# Editing an antibody Fv against ribosomal silencing factor RsfS

The starting design is an antibody Fv that meets ribosomal silencing factor RsfS with loops from both its heavy chain (HC) and its light chain (LC).

Target sequence: MDSRAKALLAARAADEKKAKDVVILDIQHLTPLCDYFVIASGNSGIQVRAIAEAVEGRLAEAGFSLDHREGKNDAGWMLLDYGDVVIHIFIEERRAFYDLERLWGDAKRIETGFA

Starting design: VH: QVQLVQSGAEVKKPGSSVKVSCKASGGTLDFVSVSWVRQAPGQGLEYLGEVLTILSKTNYNKKFKGRVTITADKSTSTAYMELSSLRSEDTAVYYCARPGGGPSGGGYYAGYWGQGTMVTVSS VL: DVVMTQSPLSLPVTLGQPASISCRSSQSLVNKNGNTLLNWFQQRPGQSPRRLIYKGSDRDSGVPDRFSGSGSGTDFTLKISRVEAEDVGVYYCMQFLQSTYTFGQGTKLEIK

Numbering is sequential along each chain. Binder residues are marked HC or LC, and unmarked residues belong to the target. All structures and binding effects here are computed predictions, not measurements.

HC Phe31 rests against Trp77, His88, Tyr98 and Leu100. Nearby, HC Ile54 and HC Leu55 cover Leu79, and HC Lys57 forms a salt bridge with Asp81. Both chains engage the target loop from Gln28 to Leu33, while HC Tyr108 reaches from this loop to Asp106.

## HC p.Phe31His

With HC p.Phe31His, predicted binding is diminished relative to the starting design. Histidine still meets Tyr98 and Leu100 and keeps the backbone hydrogen bond to Trp104, but loses Trp77 and His88. The smaller, more polar ring probably fills this aromatic pocket less well.

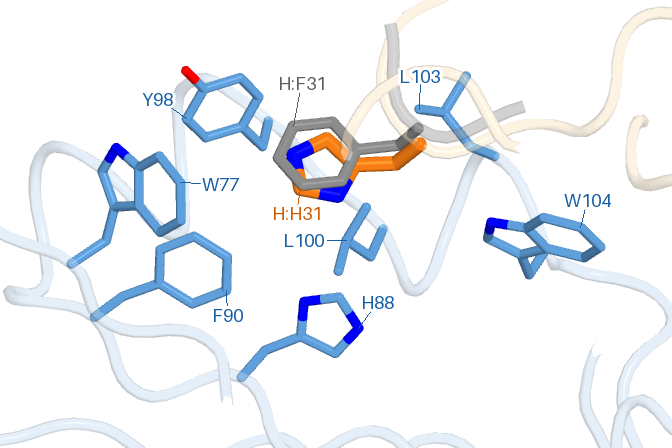
HC p.Phe31His, with the old side chain gray, the new one orange, and target residues including Trp77, His88 and Tyr98 blue. These views use one predicted model apiece and draw its polar contacts as dashes; the text goes by what most predictions agree on, which may be fewer bonds.

## HC p.Lys57Arg

HC p.Lys57Arg is predicted to be an affinity-enhancing change. Arginine preserves the Asp81 salt bridge and adds hydrogen bonds to the backbone of Leu33 and Gly83. Its broad guanidinium group can serve several acceptors at once, which plausibly explains the gain. This mutant becomes the best design so far.

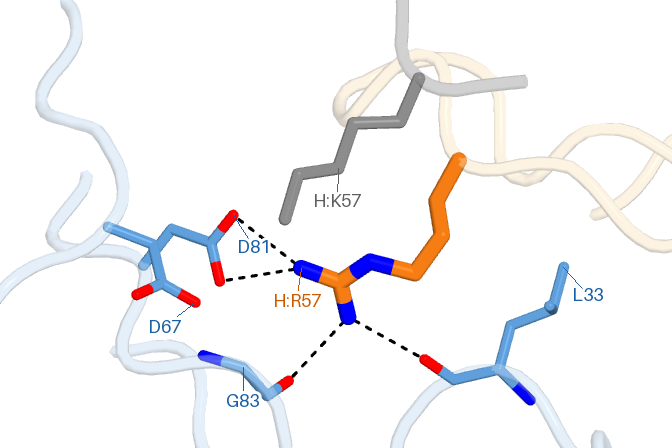
HC p.Lys57Arg beside Leu33, Asp81 and Gly83.

## HC p.Asn59Tyr

The complex bearing HC p.Asn59Tyr is expected to be looser than with the best design so far. Asparagine only grazes Leu33, whereas tyrosine lies against Pro32. Contacts are both gained and lost elsewhere, and they do not clearly explain the decline.

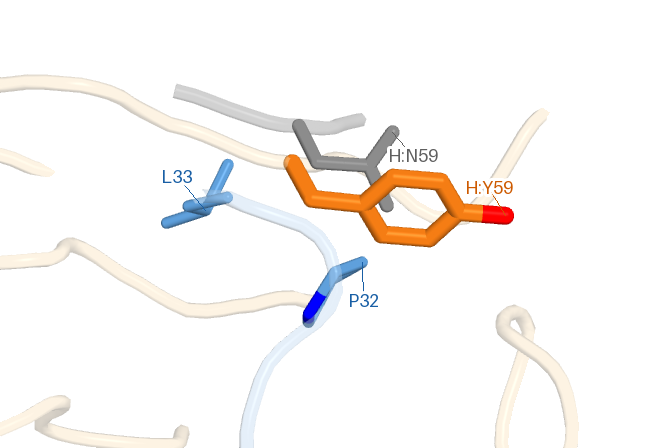
HC p.Asn59Tyr beside Pro32 and Leu33.

## LC p.Phe96Gln

LC p.Phe96Gln yields a binder predicted to be tighter. Phenylalanine hardly reaches His29, but glutamine hydrogen-bonds to that residue's backbone, and HC Glu50 and HC Asn59 settle against Pro32. An amide seems to suit this loop's polar backbone better than a hydrocarbon ring. The edit is carried forward with HC Arg57.

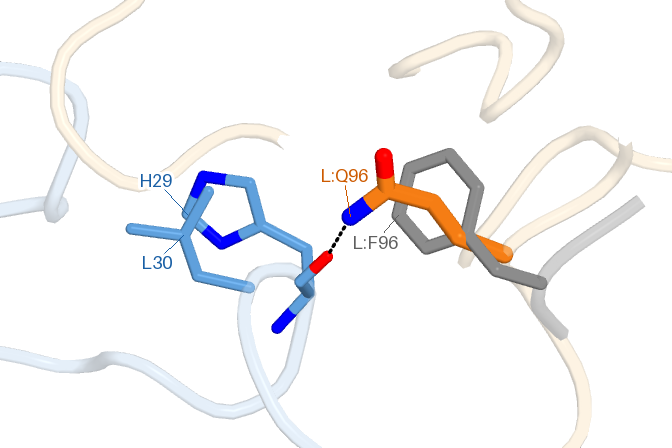
LC p.Phe96Gln beside His29 and Leu30.

## HC p.Arg57Val/LC p.Leu37Asp/LC p.Gln96Val

With HC p.Arg57Val/LC p.Leu37Asp/LC p.Gln96Val, the modelled grip is far looser than before. No reliable placement on the target emerges. Valine side chains cannot supply the polar bonds of HC Arg57 and LC Gln96, and aspartate puts a charge where leucine touched His29. Any of the three may contribute.

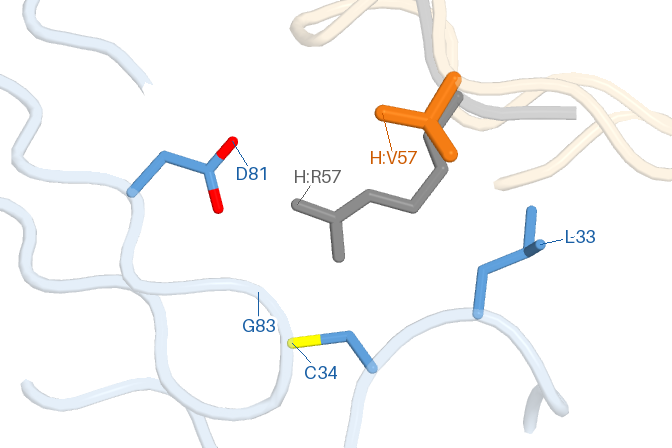
The HC p.Arg57Val site with Leu33, Asp81 and Gly83.

## HC p.Leu55Ile

In the presence of HC p.Leu55Ile, computed binding appears unaffected. Both isomers contact Leu79, Asp81 and Val86, suggesting that this surface accepts either branching pattern. Leucine stays.

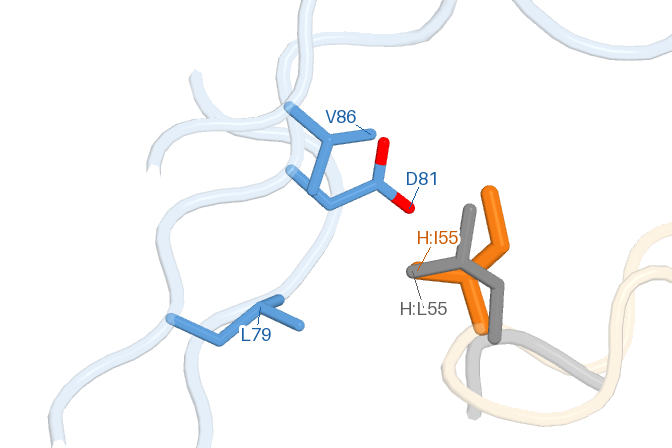
HC p.Leu55Ile beside Leu79, Asp81 and Val86.

## HC p.Thr58Asn/HC p.Asn59Asp/LC p.Lys55Tyr

The HC p.Thr58Asn/HC p.Asn59Asp/LC p.Lys55Tyr mutant has greatly reduced predicted affinity. Both HC positions keep their contacts, but tyrosine trades the lysine's Asp106 salt bridge for a hydrogen bond to Asp26 and contact with His29, and the binder shifts on the target. The lost charge pair may matter, although no edit is tested alone.

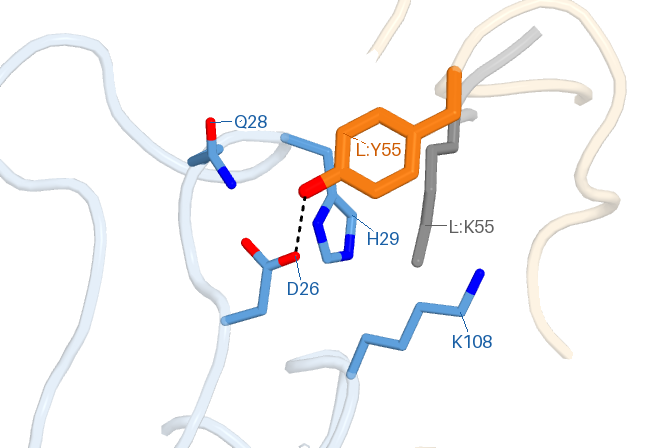
LC p.Lys55Tyr near Asp26 and His29, with the old binder laid onto the new pose.

## HC p.Pro99Met

With HC p.Pro99Met, the modelled complex is about as tight as with the best design so far. Neither residue touches the target steadily. Backbone bonds from HC Gly106 to Asp106 and HC Gly107 to Leu103 disappear, while HC Arg98 bonds to the Leu103 backbone and LC Arg51 pairs with Asp106. These exchanges may cancel, and the edit is not adopted here.

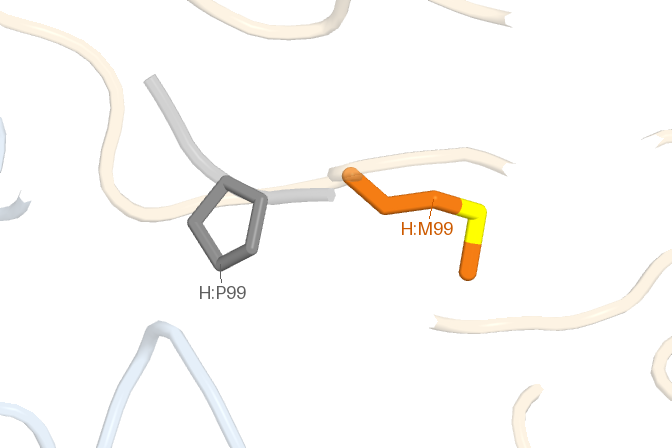
HC p.Pro99Met, with the old binder laid onto the new pose and no target residue close enough to draw.

## HC p.Phe31Tyr/HC p.Thr58Ser/LC p.Tyr101His

HC p.Phe31Tyr/HC p.Thr58Ser/LC p.Tyr101His yields a binder predicted to be much looser. HC Tyr31 hydrogen-bonds to Trp77 and His88 but no longer packs against Trp77. LC His101 loses Pro32, while HC Ser58 still only brushes Leu33. The new polar bonds apparently cannot offset the lost contacts, though the edits' separate effects are unknown.

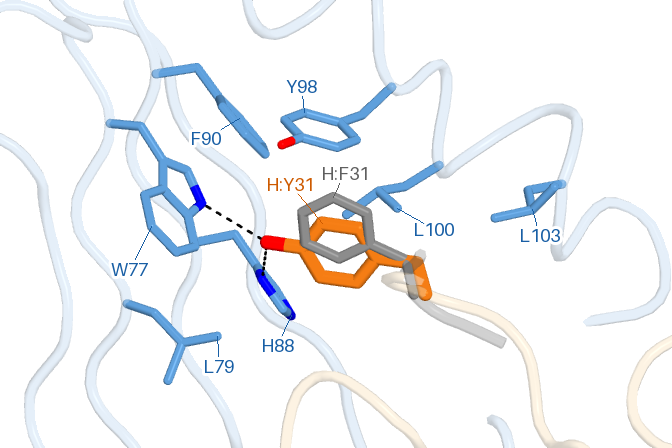
HC p.Phe31Tyr among Trp77, His88, Tyr98 and Leu100.

## HC p.Arg57Thr/HC p.Gly107Leu/LC p.Gln96Ser

The HC p.Arg57Thr/HC p.Gly107Leu/LC p.Gln96Ser mutant's predicted grip is far looser, and its position on the target is uncertain. Threonine lacks arginine's charge, serine lacks glutamine's reach, and leucine may constrain the backbone that bonded to Leu103. Without a dependable structure, these explanations remain conjecture.

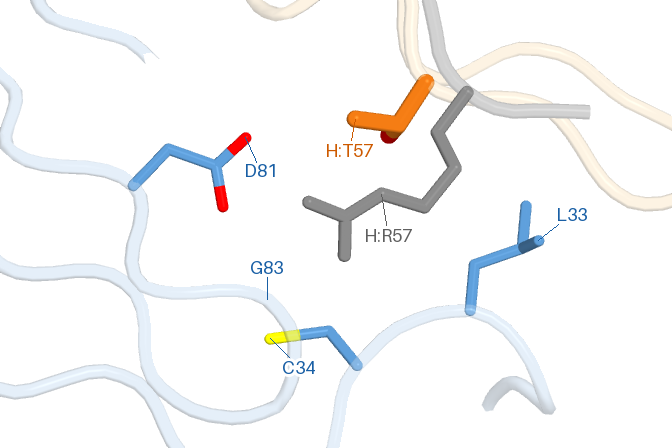
HC p.Arg57Thr near Leu33, Asp81 and Gly83, with the mutant laid onto the earlier design's pose.

## HC p.Ile54Trp

With HC p.Ile54Trp, predicted binding is sharply diminished. Tryptophan keeps Leu79, reaches Phe37 and hydrogen-bonds to His88, but gives up Trp77. Other HC contacts with Pro32 and Trp104 also vanish, suggesting that the bulky indole unsettles the surrounding fit.

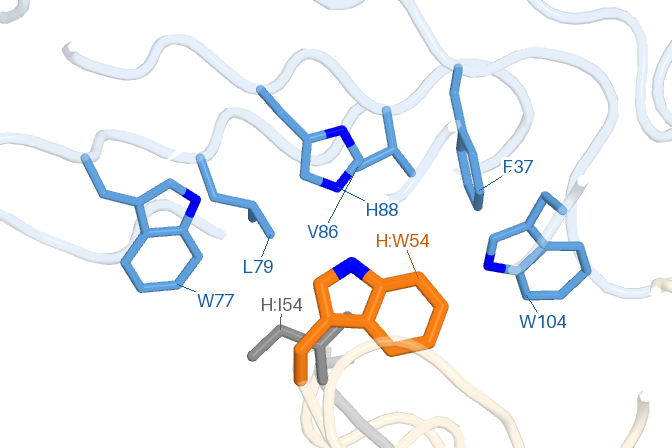
HC p.Ile54Trp among Phe37, Trp77, Leu79 and His88.

## HC p.Ser33Phe

HC p.Ser33Phe is computed to be a strongly affinity-reducing change. Serine scarcely meets Thr31 and Leu33, whereas phenylalanine presses on Thr31 and Trp104. However, HC Glu50 loses Pro32, HC Leu52 loses Trp104, and HC Gly106 loses its bond to Asp106. The ring may be too large for this space.

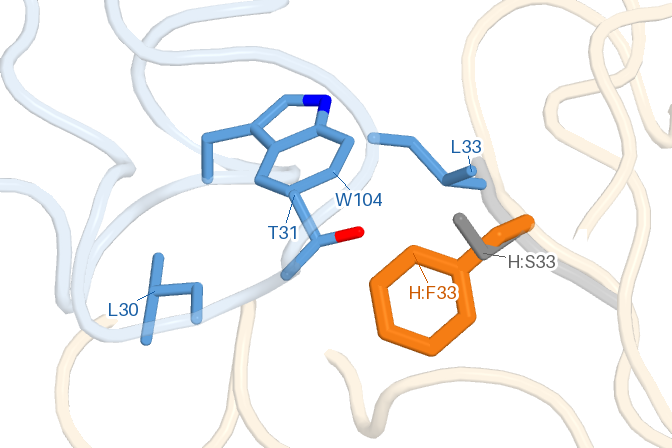
HC p.Ser33Phe beside Thr31, Leu33 and Trp104.

## LC p.Asn31Ile

The complex bearing LC p.Asn31Ile is expected to be about as tight as with the best design so far. Isoleucine makes fuller contact with His29 than asparagine does, but HC Tyr108 lets go of the same residue. One contact may simply replace another, and the edit is dropped.

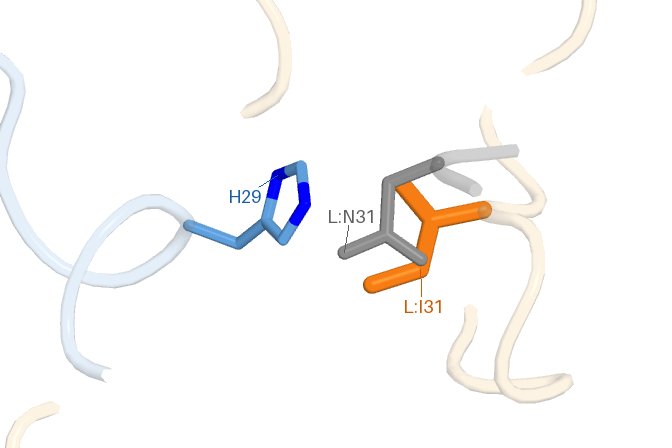
LC p.Asn31Ile beside His29.

## HC p.Leu52Ile

HC p.Leu52Ile yields a binder predicted to be looser. Leucine spans Leu33 and Trp104, whereas isoleucine touches only Leu33, and HC Glu50 also loses Pro32. Branching next to the backbone may fit this site poorly.

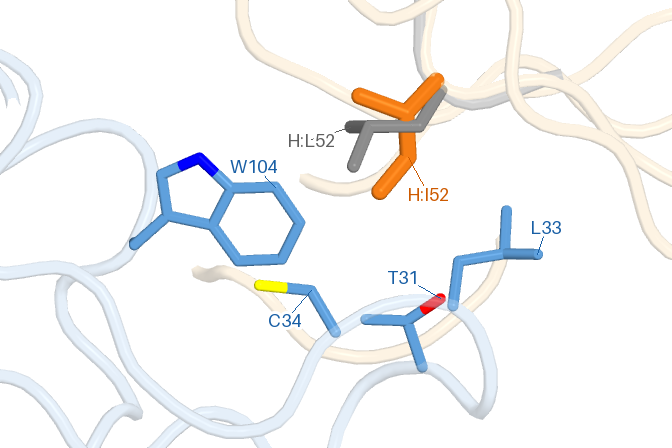
HC p.Leu52Ile beside Leu33 and Trp104.

## HC p.Gly106Asn

With HC p.Gly106Asn, the modelled grip is looser than before. Asparagine retains backbone bonding to Asp106, adds a hydrogen bond to the Arg102 backbone and touches Gly105, while HC Leu52 loses Trp104. The contacts offer no clear explanation; the loop may prefer a conformation more accessible to glycine.

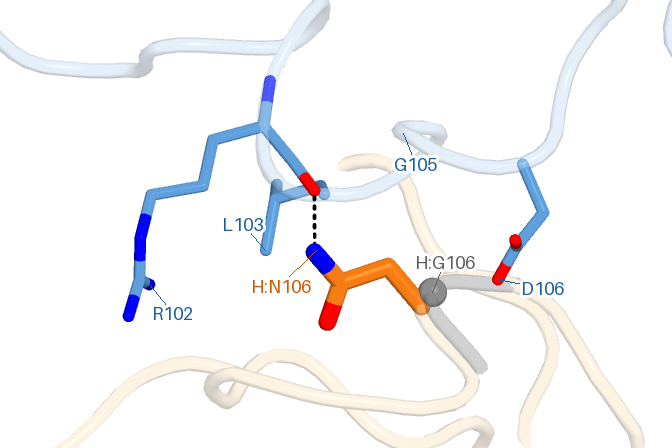
HC p.Gly106Asn beside Arg102, Gly105 and Asp106.

## HC p.Leu52Trp

In the presence of HC p.Leu52Trp, predicted binding appears unaffected. Tryptophan keeps Leu33 and Trp104 and adds Ile27, Thr31, Cys34 and Phe37. The cost of accommodating it may offset the wider contact, and leucine is retained.

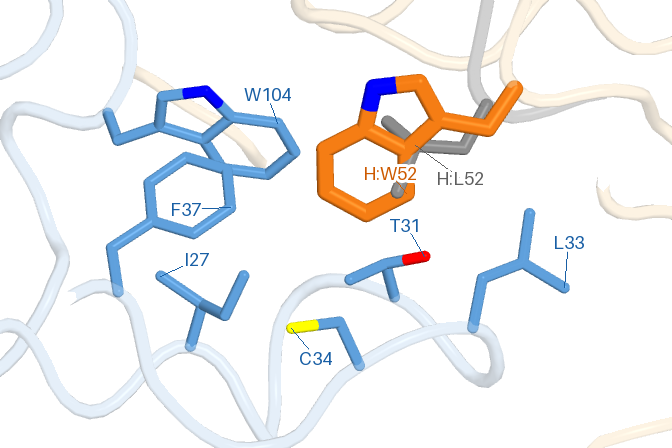
HC p.Leu52Trp among Ile27, Leu33, Phe37 and Trp104.

## HC p.Ser33Val/HC p.Pro99Met/LC p.Asn31Asp

HC p.Ser33Val/HC p.Pro99Met/LC p.Asn31Asp is predicted to enhance affinity. Valine meets Thr31 and Trp104, as phenylalanine did, but with much less bulk. Neither HC Met99 nor LC Asp31 makes lasting target contact. As with methionine alone, HC Arg98 and LC Arg51 replace the two glycines as partners of Leu103 and Asp106.

Because methionine alone is neutral, valine is a plausible source of the gain, but its effect cannot be separated from that of the aspartate or the combination. All three edits are kept.

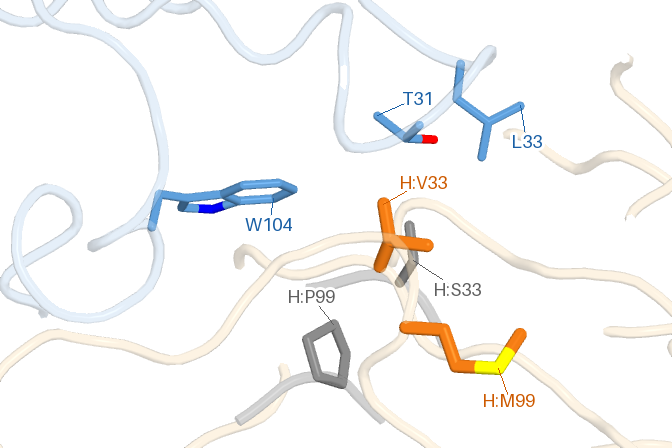
HC p.Ser33Val/HC p.Pro99Met with Thr31, Leu33 and Trp104.

## The final design and what RsfS wants

The best design overall carries HC p.Ser33Val/HC p.Lys57Arg/HC p.Pro99Met/LC p.Asn31Asp/LC p.Phe96Gln. Its interface is confidently modelled, and its predicted binding is far better than that of the starting design.

Final design: VH: QVQLVQSGAEVKKPGSSVKVSCKASGGTLDFVVVSWVRQAPGQGLEYLGEVLTILSRTNYNKKFKGRVTITADKSTSTAYMELSSLRSEDTAVYYCARMGGGPSGGGYYAGYWGQGTMVTVSS VL: DVVMTQSPLSLPVTLGQPASISCRSSQSLVDKNGNTLLNWFQQRPGQSPRRLIYKGSDRDSGVPDRFSGSGSGTDFTLKISRVEAEDVGVYYCMQQLQSTYTFGQGTKLEIK

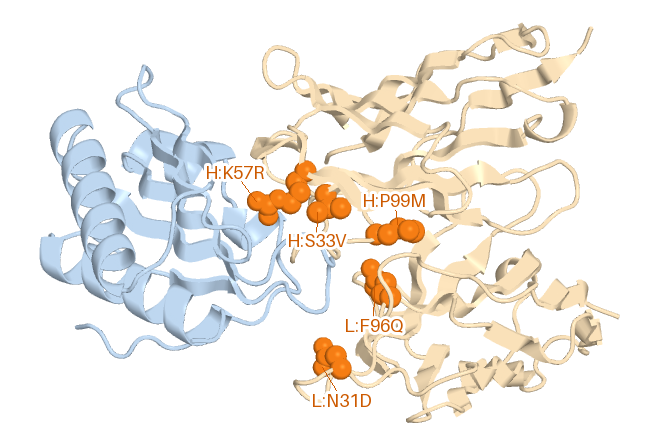
The final complex, with the target pale blue, the binder pale orange, and side chains that differ from the start as orange spheres.

The predictions favor a closely fitted hydrophobic core: phenylalanine at HC 31 against Trp77, His88, Phe90, Tyr98 and Leu100, aliphatic side chains at HC 54 and HC 55 over Leu79, and leucine or tryptophan at HC 52 against Leu33. A compact valine at HC 33 suits Thr31 and Trp104, at least alongside its companion edits.

Around this core, they favor polar side chains that reach the target's backbone. The clearest cases are arginine at HC 57, which also pairs with Asp81, and glutamine at LC 96, which bonds to His29 or, in the final design, Leu30. They disfavor large aromatics at HC 33, HC 54 and HC 59, histidine at HC 31, isoleucine at HC 52 and asparagine at HC 106. Extra contacts alone do not ensure tighter predicted binding, especially when they come at the expense of neighboring ones.